Scientist: The target is a DinB family protein from Streptomyces: MADDRASLTSFLDYQRATLAMKCQGLTGEQLKQKAIPTSGLTLLGLIRHAASIERSWFRFALGAEDVRSLWPGEVDGTSAEFHVEDADVDEAFGVWREECVRARAVASSFASLDDTVNCGGVTISLRYVLTHMIEEYARHNGHADLLREAIDGAVGE

The starting design is a 64-residue minibinder: SGSSDDDADREYYRLLIEYRKLKLRLLDVIANGDVFDEDNIEEIIELREQIDDVYERMYGKDAR

Predicted complex (target, then binder):
Amino acid sequence: MADDRASLTSFLDYQRATLAMKCQGLTGEQLKQKAIPTSGLTLLGLIRHAASIERSWFRFALGAEDVRSLWPGEVDGTSAEFHVEDADVDEAFGVWREECVRARAVASSFASLDDTVNCGGVTISLRYVLTHMIEEYARHNGHADLLREAIDGAVGE
Amino acid sequence: SGSSDDDADREYYRLLIEYRKLKLRLLDVIANGDVFDEDNIEEIIELREQIDDVYERMYGKDAR
């Protein structure tokens, strides 16, 4: 990692890969399992959440694209993206993968980490978005670690 | 795509912007204050509570 952009993008890619690895080898029922009794989190919900934040921060904010949120609103008082009971597993992973492709394309269009956009009256830089996405993924990968362990005993960062 | 989906979508992106504003303020408070100062700690707690509220409204209680 020769420079700051390479460092941030490779750590973000590392986090993306980690979430994918934590979901590997599980059935759809396991991916939808609320494996921690005090939480409604599921691995599939985290995948859908990851897709949402990829779209919103890269495409909506940095790219200024006229895109809709992926799973707007609530179902029975729960955010629609975390309401996974009837979700299609292959769709969720496919959407997430496509959003990551689009997000990388948006990031590549910026010449400098310190280039900014104005989104809703707020100045947002590529540096901020990359850093925020690493934070988001790292926190949720910690959740995924515990979910995976509770599901089948697999451990590891 | 009903009007409720349009309203939810608009509200989601409005909250995204608010989240960014609050986070920037919080980062500024942390960077420019003494983390052992009681008044600074109280401001950090208040900002984190507001950020958590916005995040919960975007993604639900479980995503916090």

Where does it sit?

Colleague: The binder's first helix lies across the target's S56, W57 and F60, between a loop carrying V67 to P72 and a patch around V122, Y128 and H132. Its second helix and tail reach a polar area around the target's H49, E136 and H140. All structures and effects here are computed, with each outcome resting on a model's assessment of the interface rather than a measurement.

Scientist: What is the expected outcome of D5F, near the start of the binder's first helix?

Colleague: Probably unchanged binding. The aspartate only grazes the target's P72, while phenylalanine rests against its F60, D66 and V67. The binder's Y13 loses contact with the target's R68, and the extra surface brings no net gain. The starting design remains the current lead.

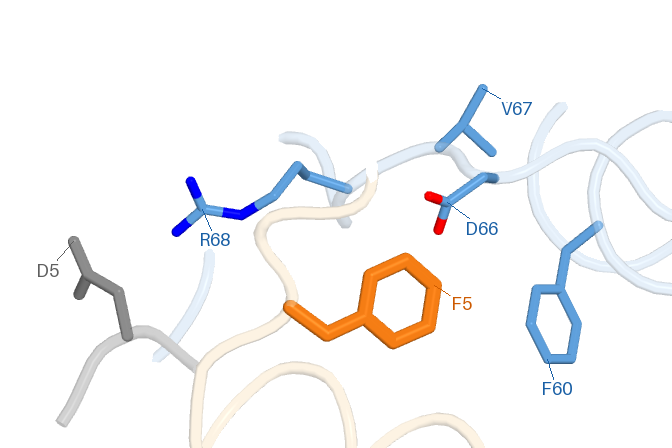
D5F near the target's F60, D66, V67 and R68, with the old binder laid onto the new pose, the old side chain gray, the new one orange and target residues blue. The close-ups each come from a single predicted structure, whose polar contacts are dashed; the text goes by what most predictions agree on, which may be fewer bonds.

Scientist: Would K23H, further along that helix, strengthen the modelled grip?

Colleague: No, it is predicted to weaken it. Lysine forms a salt bridge with the target's E135, which the shorter, mostly neutral histidine is unlikely to reproduce. The model cannot place this design reliably, so the cause stays uncertain.

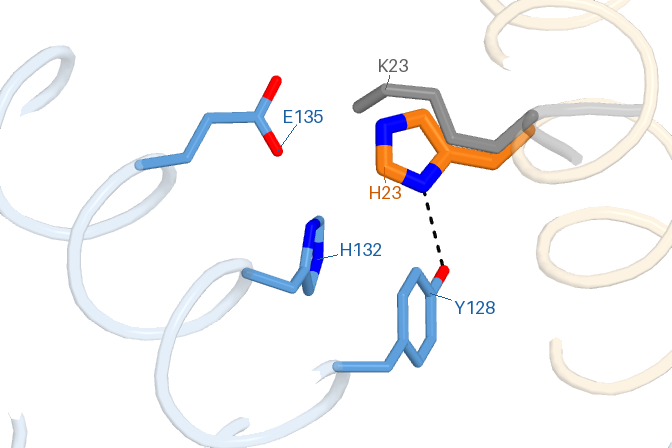
K23H beside the target's Y128, H132 and E135.

Scientist: Is K23Y predicted to be tighter or looser than the current lead?

Colleague: Looser. Tyrosine also gives up the bridge to the target's E135, and again the placement is uncertain. A rigid ring may fit this spot poorly. Lysine stays.

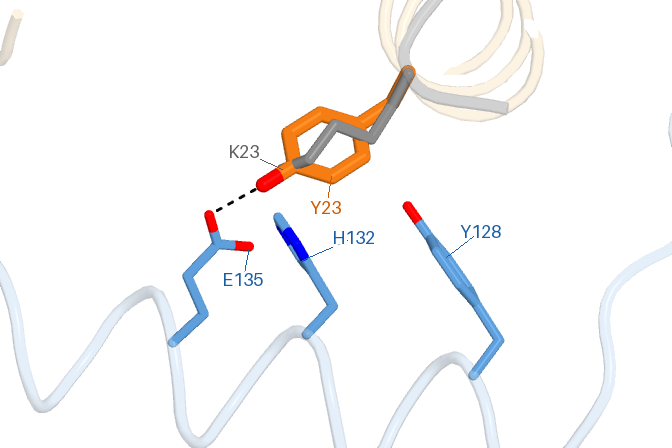
K23Y beside the target's Y128, H132 and E135.

Scientist: Should Y12R and I17M, both in the first helix, go into affinity maturation?

Colleague: No; together they are predicted to undermine binding. The binder's Y12 hydrogen-bonds to the target's S56 and touches S69, while its I17 nestles against the target's C119, G120 and V122. Both replacements are more flexible and may hold those surfaces less well, but there is no trustworthy pose, and neither edit can be singled out.

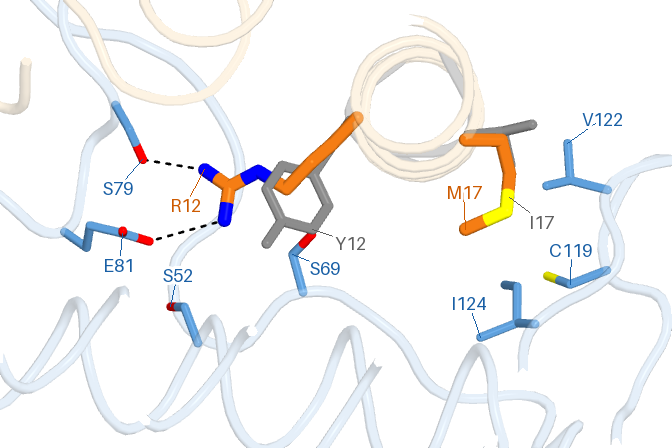
Y12R and I17M with the target's S52, S69, S79, E81, C119, V122 and I124.

Scientist: What is expected from Y55Q with Y59M, in the second helix?

Colleague: Probably greatly diminished binding. The binder's Y55 hydrogen-bonds to the target's H49, E136 and H140, and its Y59 lies against the target's H49, I53 and E81. Without these rings the model finds no dependable arrangement, suggesting that one or both anchor this end. The tyrosines stay.

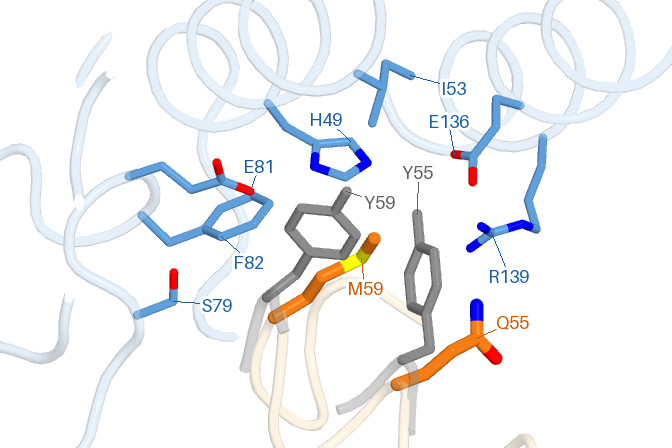
Y55Q and Y59M among the target's H49, I53, S79, E81, F82, E136 and R139.

Scientist: Would D5L with R20I, both in the first helix, strengthen the modelled grip?

Colleague: Yes, the predicted gain is large, and this becomes the current lead. Leucine settles against the target's V67 and R68. Isoleucine keeps arginine's contacts with the target's W57 and V122, but gives up I124, Y128 and a hydrogen bond to the T123 backbone. The binder's L24 now reaches the target's Y128, and its S3 and S4 hydrogen-bond to the target's D66. A compact hydrocarbon plausibly suits the greasy patch better than a charged arginine, though the credit belongs to the pair.

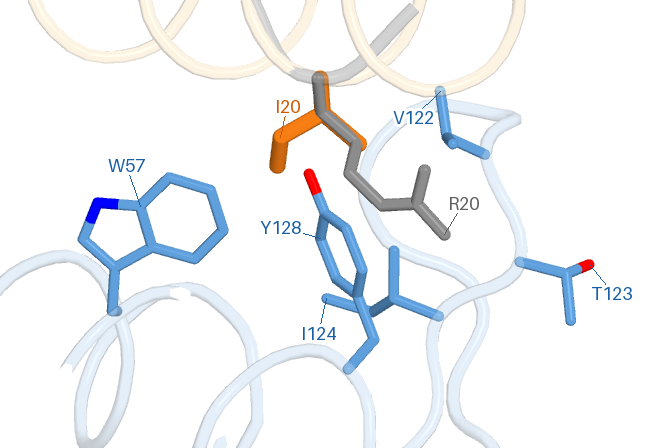
R20I with the target's W57, V122, T123, I124 and Y128.

Scientist: Is L16F, in the middle of that helix, predicted to be tighter or looser?

Colleague: Neither; predicted affinity about matches the current lead. Phenylalanine keeps leucine's contacts with the target's S56, W57 and F60 and adds A61, while the binder's I17 slips off the target's C119. The ring seems to fit without adding much, so it is not carried forward here.

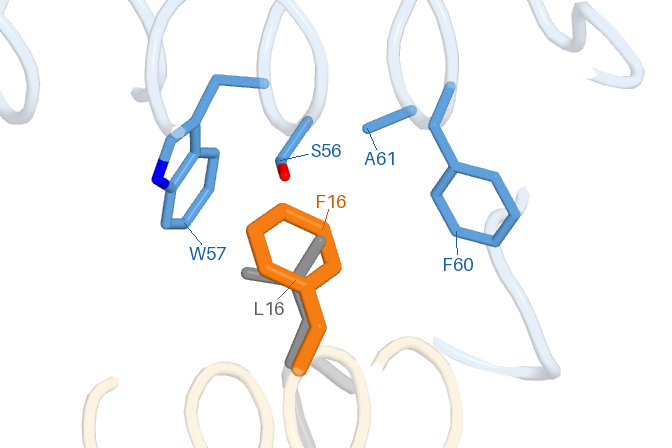
L16F against the target's S56, W57, F60 and A61.

Scientist: Should K23E go into affinity maturation?

Colleague: Yes; it is predicted to boost binding and becomes the current lead. Glutamate gives up the salt bridge and even sits near the like charge of the target's E135. In exchange, it lies against the target's Y128 and H132 and hydrogen-bonds to both, while the binder's I20 and L27 also gain contact with Y128. Those interactions apparently outweigh the repulsion, so positive charge is not essential here.

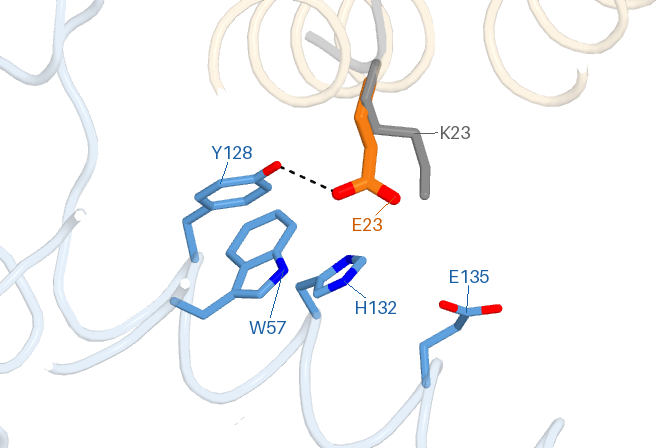
K23E with the target's W57, Y128, H132 and E135.

Scientist: What is the expected outcome of D62Y, in the binder's tail?

Colleague: Probably unchanged binding. Aspartate touches the target's G40 and L41 and hydrogen-bonds to the G40 backbone. Tyrosine drops that bond and lies against the target's G40 and T78 instead. It looks like an even trade, and aspartate stays.

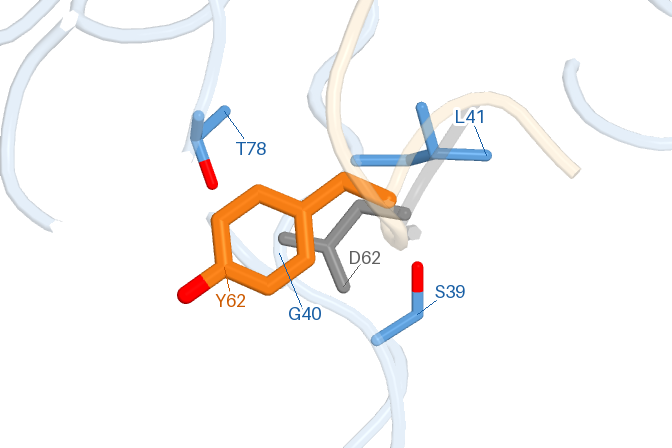
D62Y near the target's S39, G40, L41 and T78.

Scientist: Would L5V, Y19L and L27Y, all in the first helix, strengthen the modelled grip?

Colleague: No, they are predicted to weaken it. Valine loses leucine's now light touch on the target's D66 to R68. At position 19, leucine keeps the target's W57 but loses H132, while either residue at 27 contacts the target's Y128. Losing the ring that spans W57 and H132 is a plausible cause, but it is not isolated. None is kept.

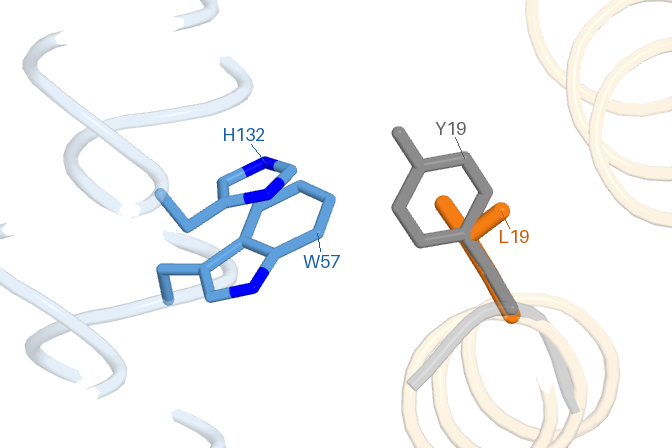
Y19L beside the target's W57 and H132.

Scientist: With E23 now in the binder, is L16F predicted to be tighter or looser?

Colleague: Neither, once again. The ring adds the target's A61 to leucine's contacts, and the binder's I17 again leaves the target's C119. The current lead stands.

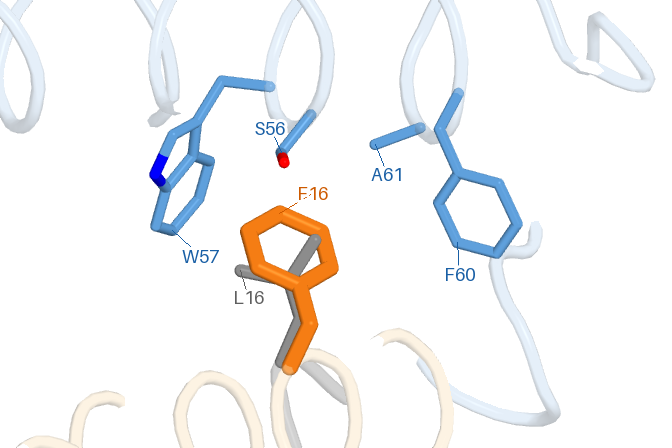
L16F with the target's S56, W57, F60 and A61.

Scientist: Should Y13K and L16F go into affinity maturation together with R48I, in the second helix?

Colleague: Yes; the combination is predicted to boost binding and becomes the current lead. Lysine loses tyrosine's contact with the target's S56, but still lies along F60 and hydrogen-bonds to the V67 backbone. Phenylalanine again reaches the target's A61, and neither residue at 48 makes lasting contact. Since L16F alone is neutral, the gain presumably needs at least one of the other edits. Perhaps a slimmer residue at 13 accommodates the neighboring ring, but the contacts do not settle it.

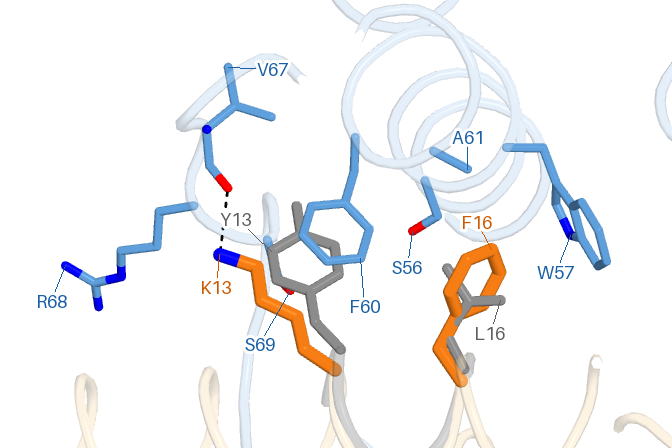
Y13K and L16F with the target's S56, W57, F60, A61, V67, R68 and S69.

Scientist: What is expected from D9G, K13P and K21G, along the first helix?

Colleague: Probably diminished binding, so none is kept. Glycine at 9 loses aspartate's hydrogen bonds to the target's S69 and its contact with R68. Proline still touches the target's F60 but drops the bond to V67, and glycine at 21 only brushes the target's V122, which lysine lies against. Glycine and proline also tend to destabilize helices, which may add to the cost.

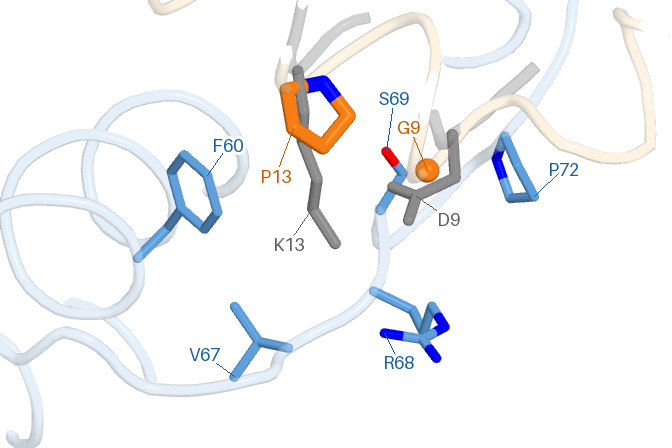
D9G and K13P near the target's F60, V67, R68, S69 and P72.

Scientist: Would L24W in the first helix, with A63T in the tail, strengthen the modelled grip?

Colleague: No, predicted binding stays roughly where it is. Tryptophan meets the target's Y128 as leucine does, and threonine meets its F82 as alanine does. The binder's Y59 gains contacts with the target's S79 and F82, while its D62 lets go of the target's S39 and G40. The added bulk is not carried forward.

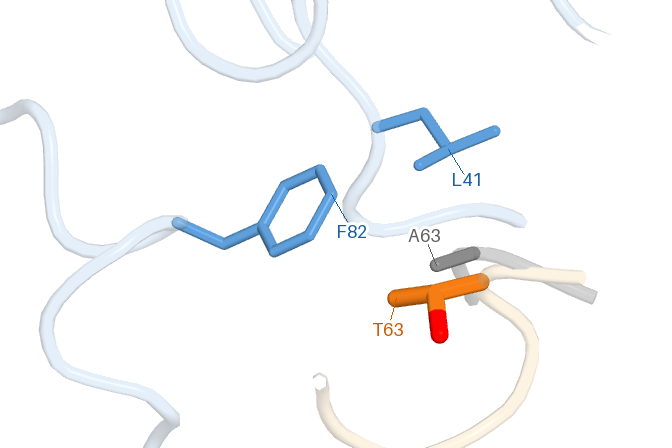
A63T near the target's L41 and F82.

Scientist: Is the design with A8F, F16W and L27R, all in the first helix, predicted to be tighter or looser?

Colleague: Far looser in the prediction, although each new side chain finds new partners. Phenylalanine at 8 extends from the target's P72 to S69 and G73, tryptophan adds the target's C119, and arginine leaves the target's Y128 for a salt bridge with E135. Meanwhile, the binder's E23 loses its hydrogen bonds to the target's Y128 and H132. That loss may be the real cost, though no single edit can be blamed. The current lead stands.

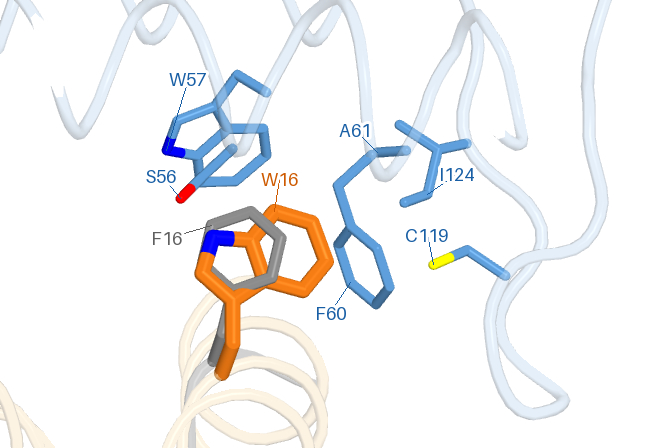
F16W among the target's S56, W57, F60, A61, C119 and I124.

Scientist: Should L24T, with Y55N and Y59E in the second helix, go into affinity maturation?

Colleague: No; they are predicted to undermine binding. Threonine preserves the contact with the target's Y128, but asparagine loses tyrosine's whole hydrogen-bond network with the target's H49, E136, R139 and H140. Glutamate at 59 still touches the target's H49, yet brings negative charge close to its E81 and E136. As with Y55Q and Y59M, removing the tyrosines is the likely problem.

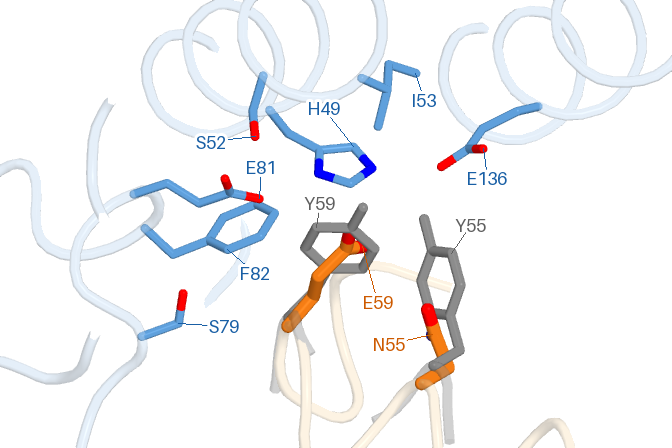
Y55N and Y59E with the target's H49, S52, I53, S79, E81, F82 and E136.

Scientist: What is the expected outcome of K21I, in the first helix?

Colleague: Probably unchanged binding. Both side chains rest on the target's V122, and lysine's hydrocarbon stem apparently serves as well as isoleucine. Lysine stays.

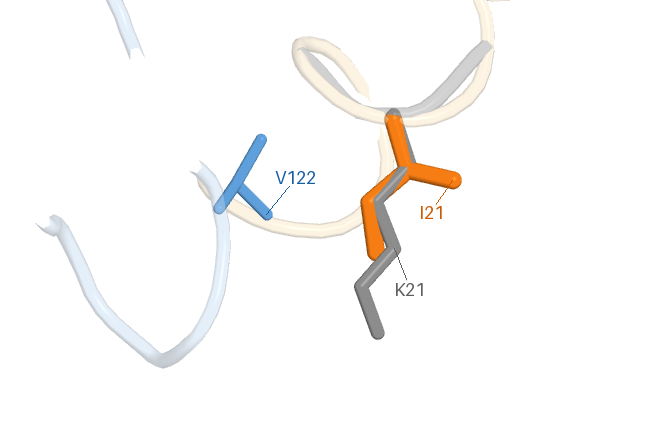
K21I beside the target's V122.

Scientist: Would L24N strengthen the modelled grip?

Colleague: No, predicted binding stays about level. Asparagine swaps leucine's nonpolar contact with the target's Y128 for a hydrogen bond to it. Tyrosine offers both a ring and a hydroxyl, which may explain the tolerance. Leucine stays.

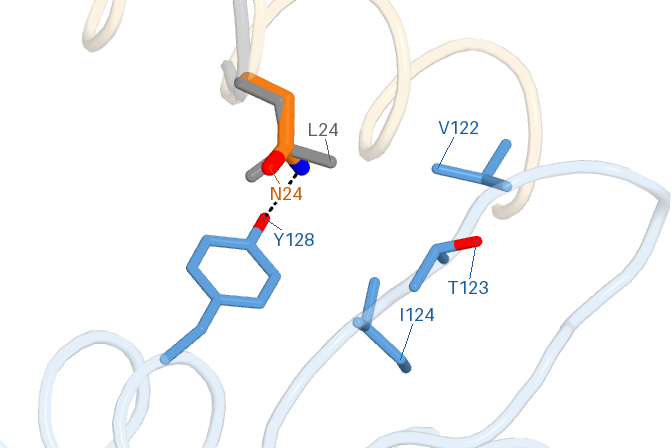
L24N near the target's V122, T123, I124 and Y128.

Scientist: Is K13P on its own predicted to be tighter or looser?

Colleague: Looser. Proline keeps the contact with the target's F60 but cannot donate a hydrogen bond to the V67 backbone. One turn away, the binder's D9 also loses its bonds to the target's S69, which suggests a distorted helix. This edit is enough to lower predicted binding without the glycines, and it is dropped.

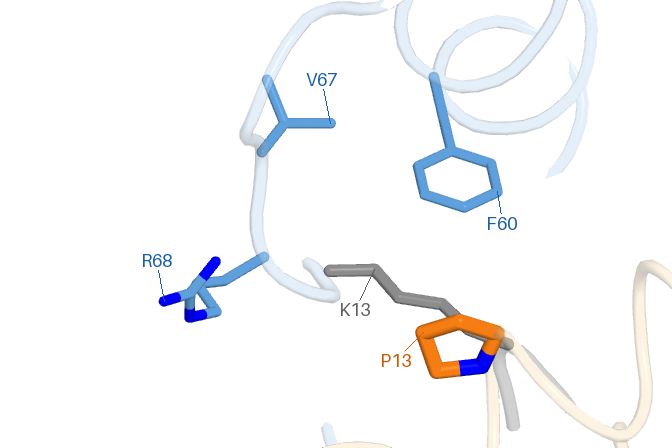
K13P with the target's F60, V67 and R68.

Scientist: Which design is best overall?

Colleague: The one carrying D5L, Y13K, L16F, R20I, K23E and R48I. It is predicted to bind far better than the start, with a confidently modelled interface.

Its sequence is: SGSSLDDADREYKRLFIEYIKLELRLLDVIANGDVFDEDNIEEIIELIEQIDDVYERMYGKDAR

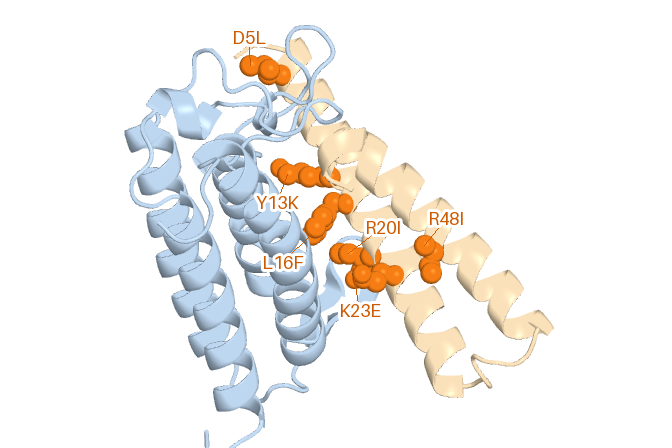
The final complex, with the target pale blue, the binder pale orange and side chains that differ from the start as orange spheres.

Scientist: So what does this target want from a binder?

Colleague: The predictions favor an intact first helix with a largely nonpolar face over the target's W57, F60 and V122. That means leucine or phenylalanine at binder position 16, tyrosine at 19 and isoleucine at 20, whose large gain comes paired with leucine at 5. They favor glutamate at 23, hydrogen-bonding to the target's Y128 and H132, over lysine, and lysine there over histidine or tyrosine.

They also favor keeping the binder's D9, Y12 and K13 as hydrogen-bond partners for the target's S69, S56 and V67 backbone, respectively. At the other end, they favor tyrosines at 55 and 59 against the polar area around the target's H49 and E136, although these are only ever replaced together. Binder positions 21, 24, 62 and 63 appear more forgiving.

The predictions argue against proline at 13 and, less directly, against glycines in the helix, negative charge at 59 near the target's E81 and E136, and added bulk or salt bridges that come at the expense of the binder's E23 hydrogen bonds.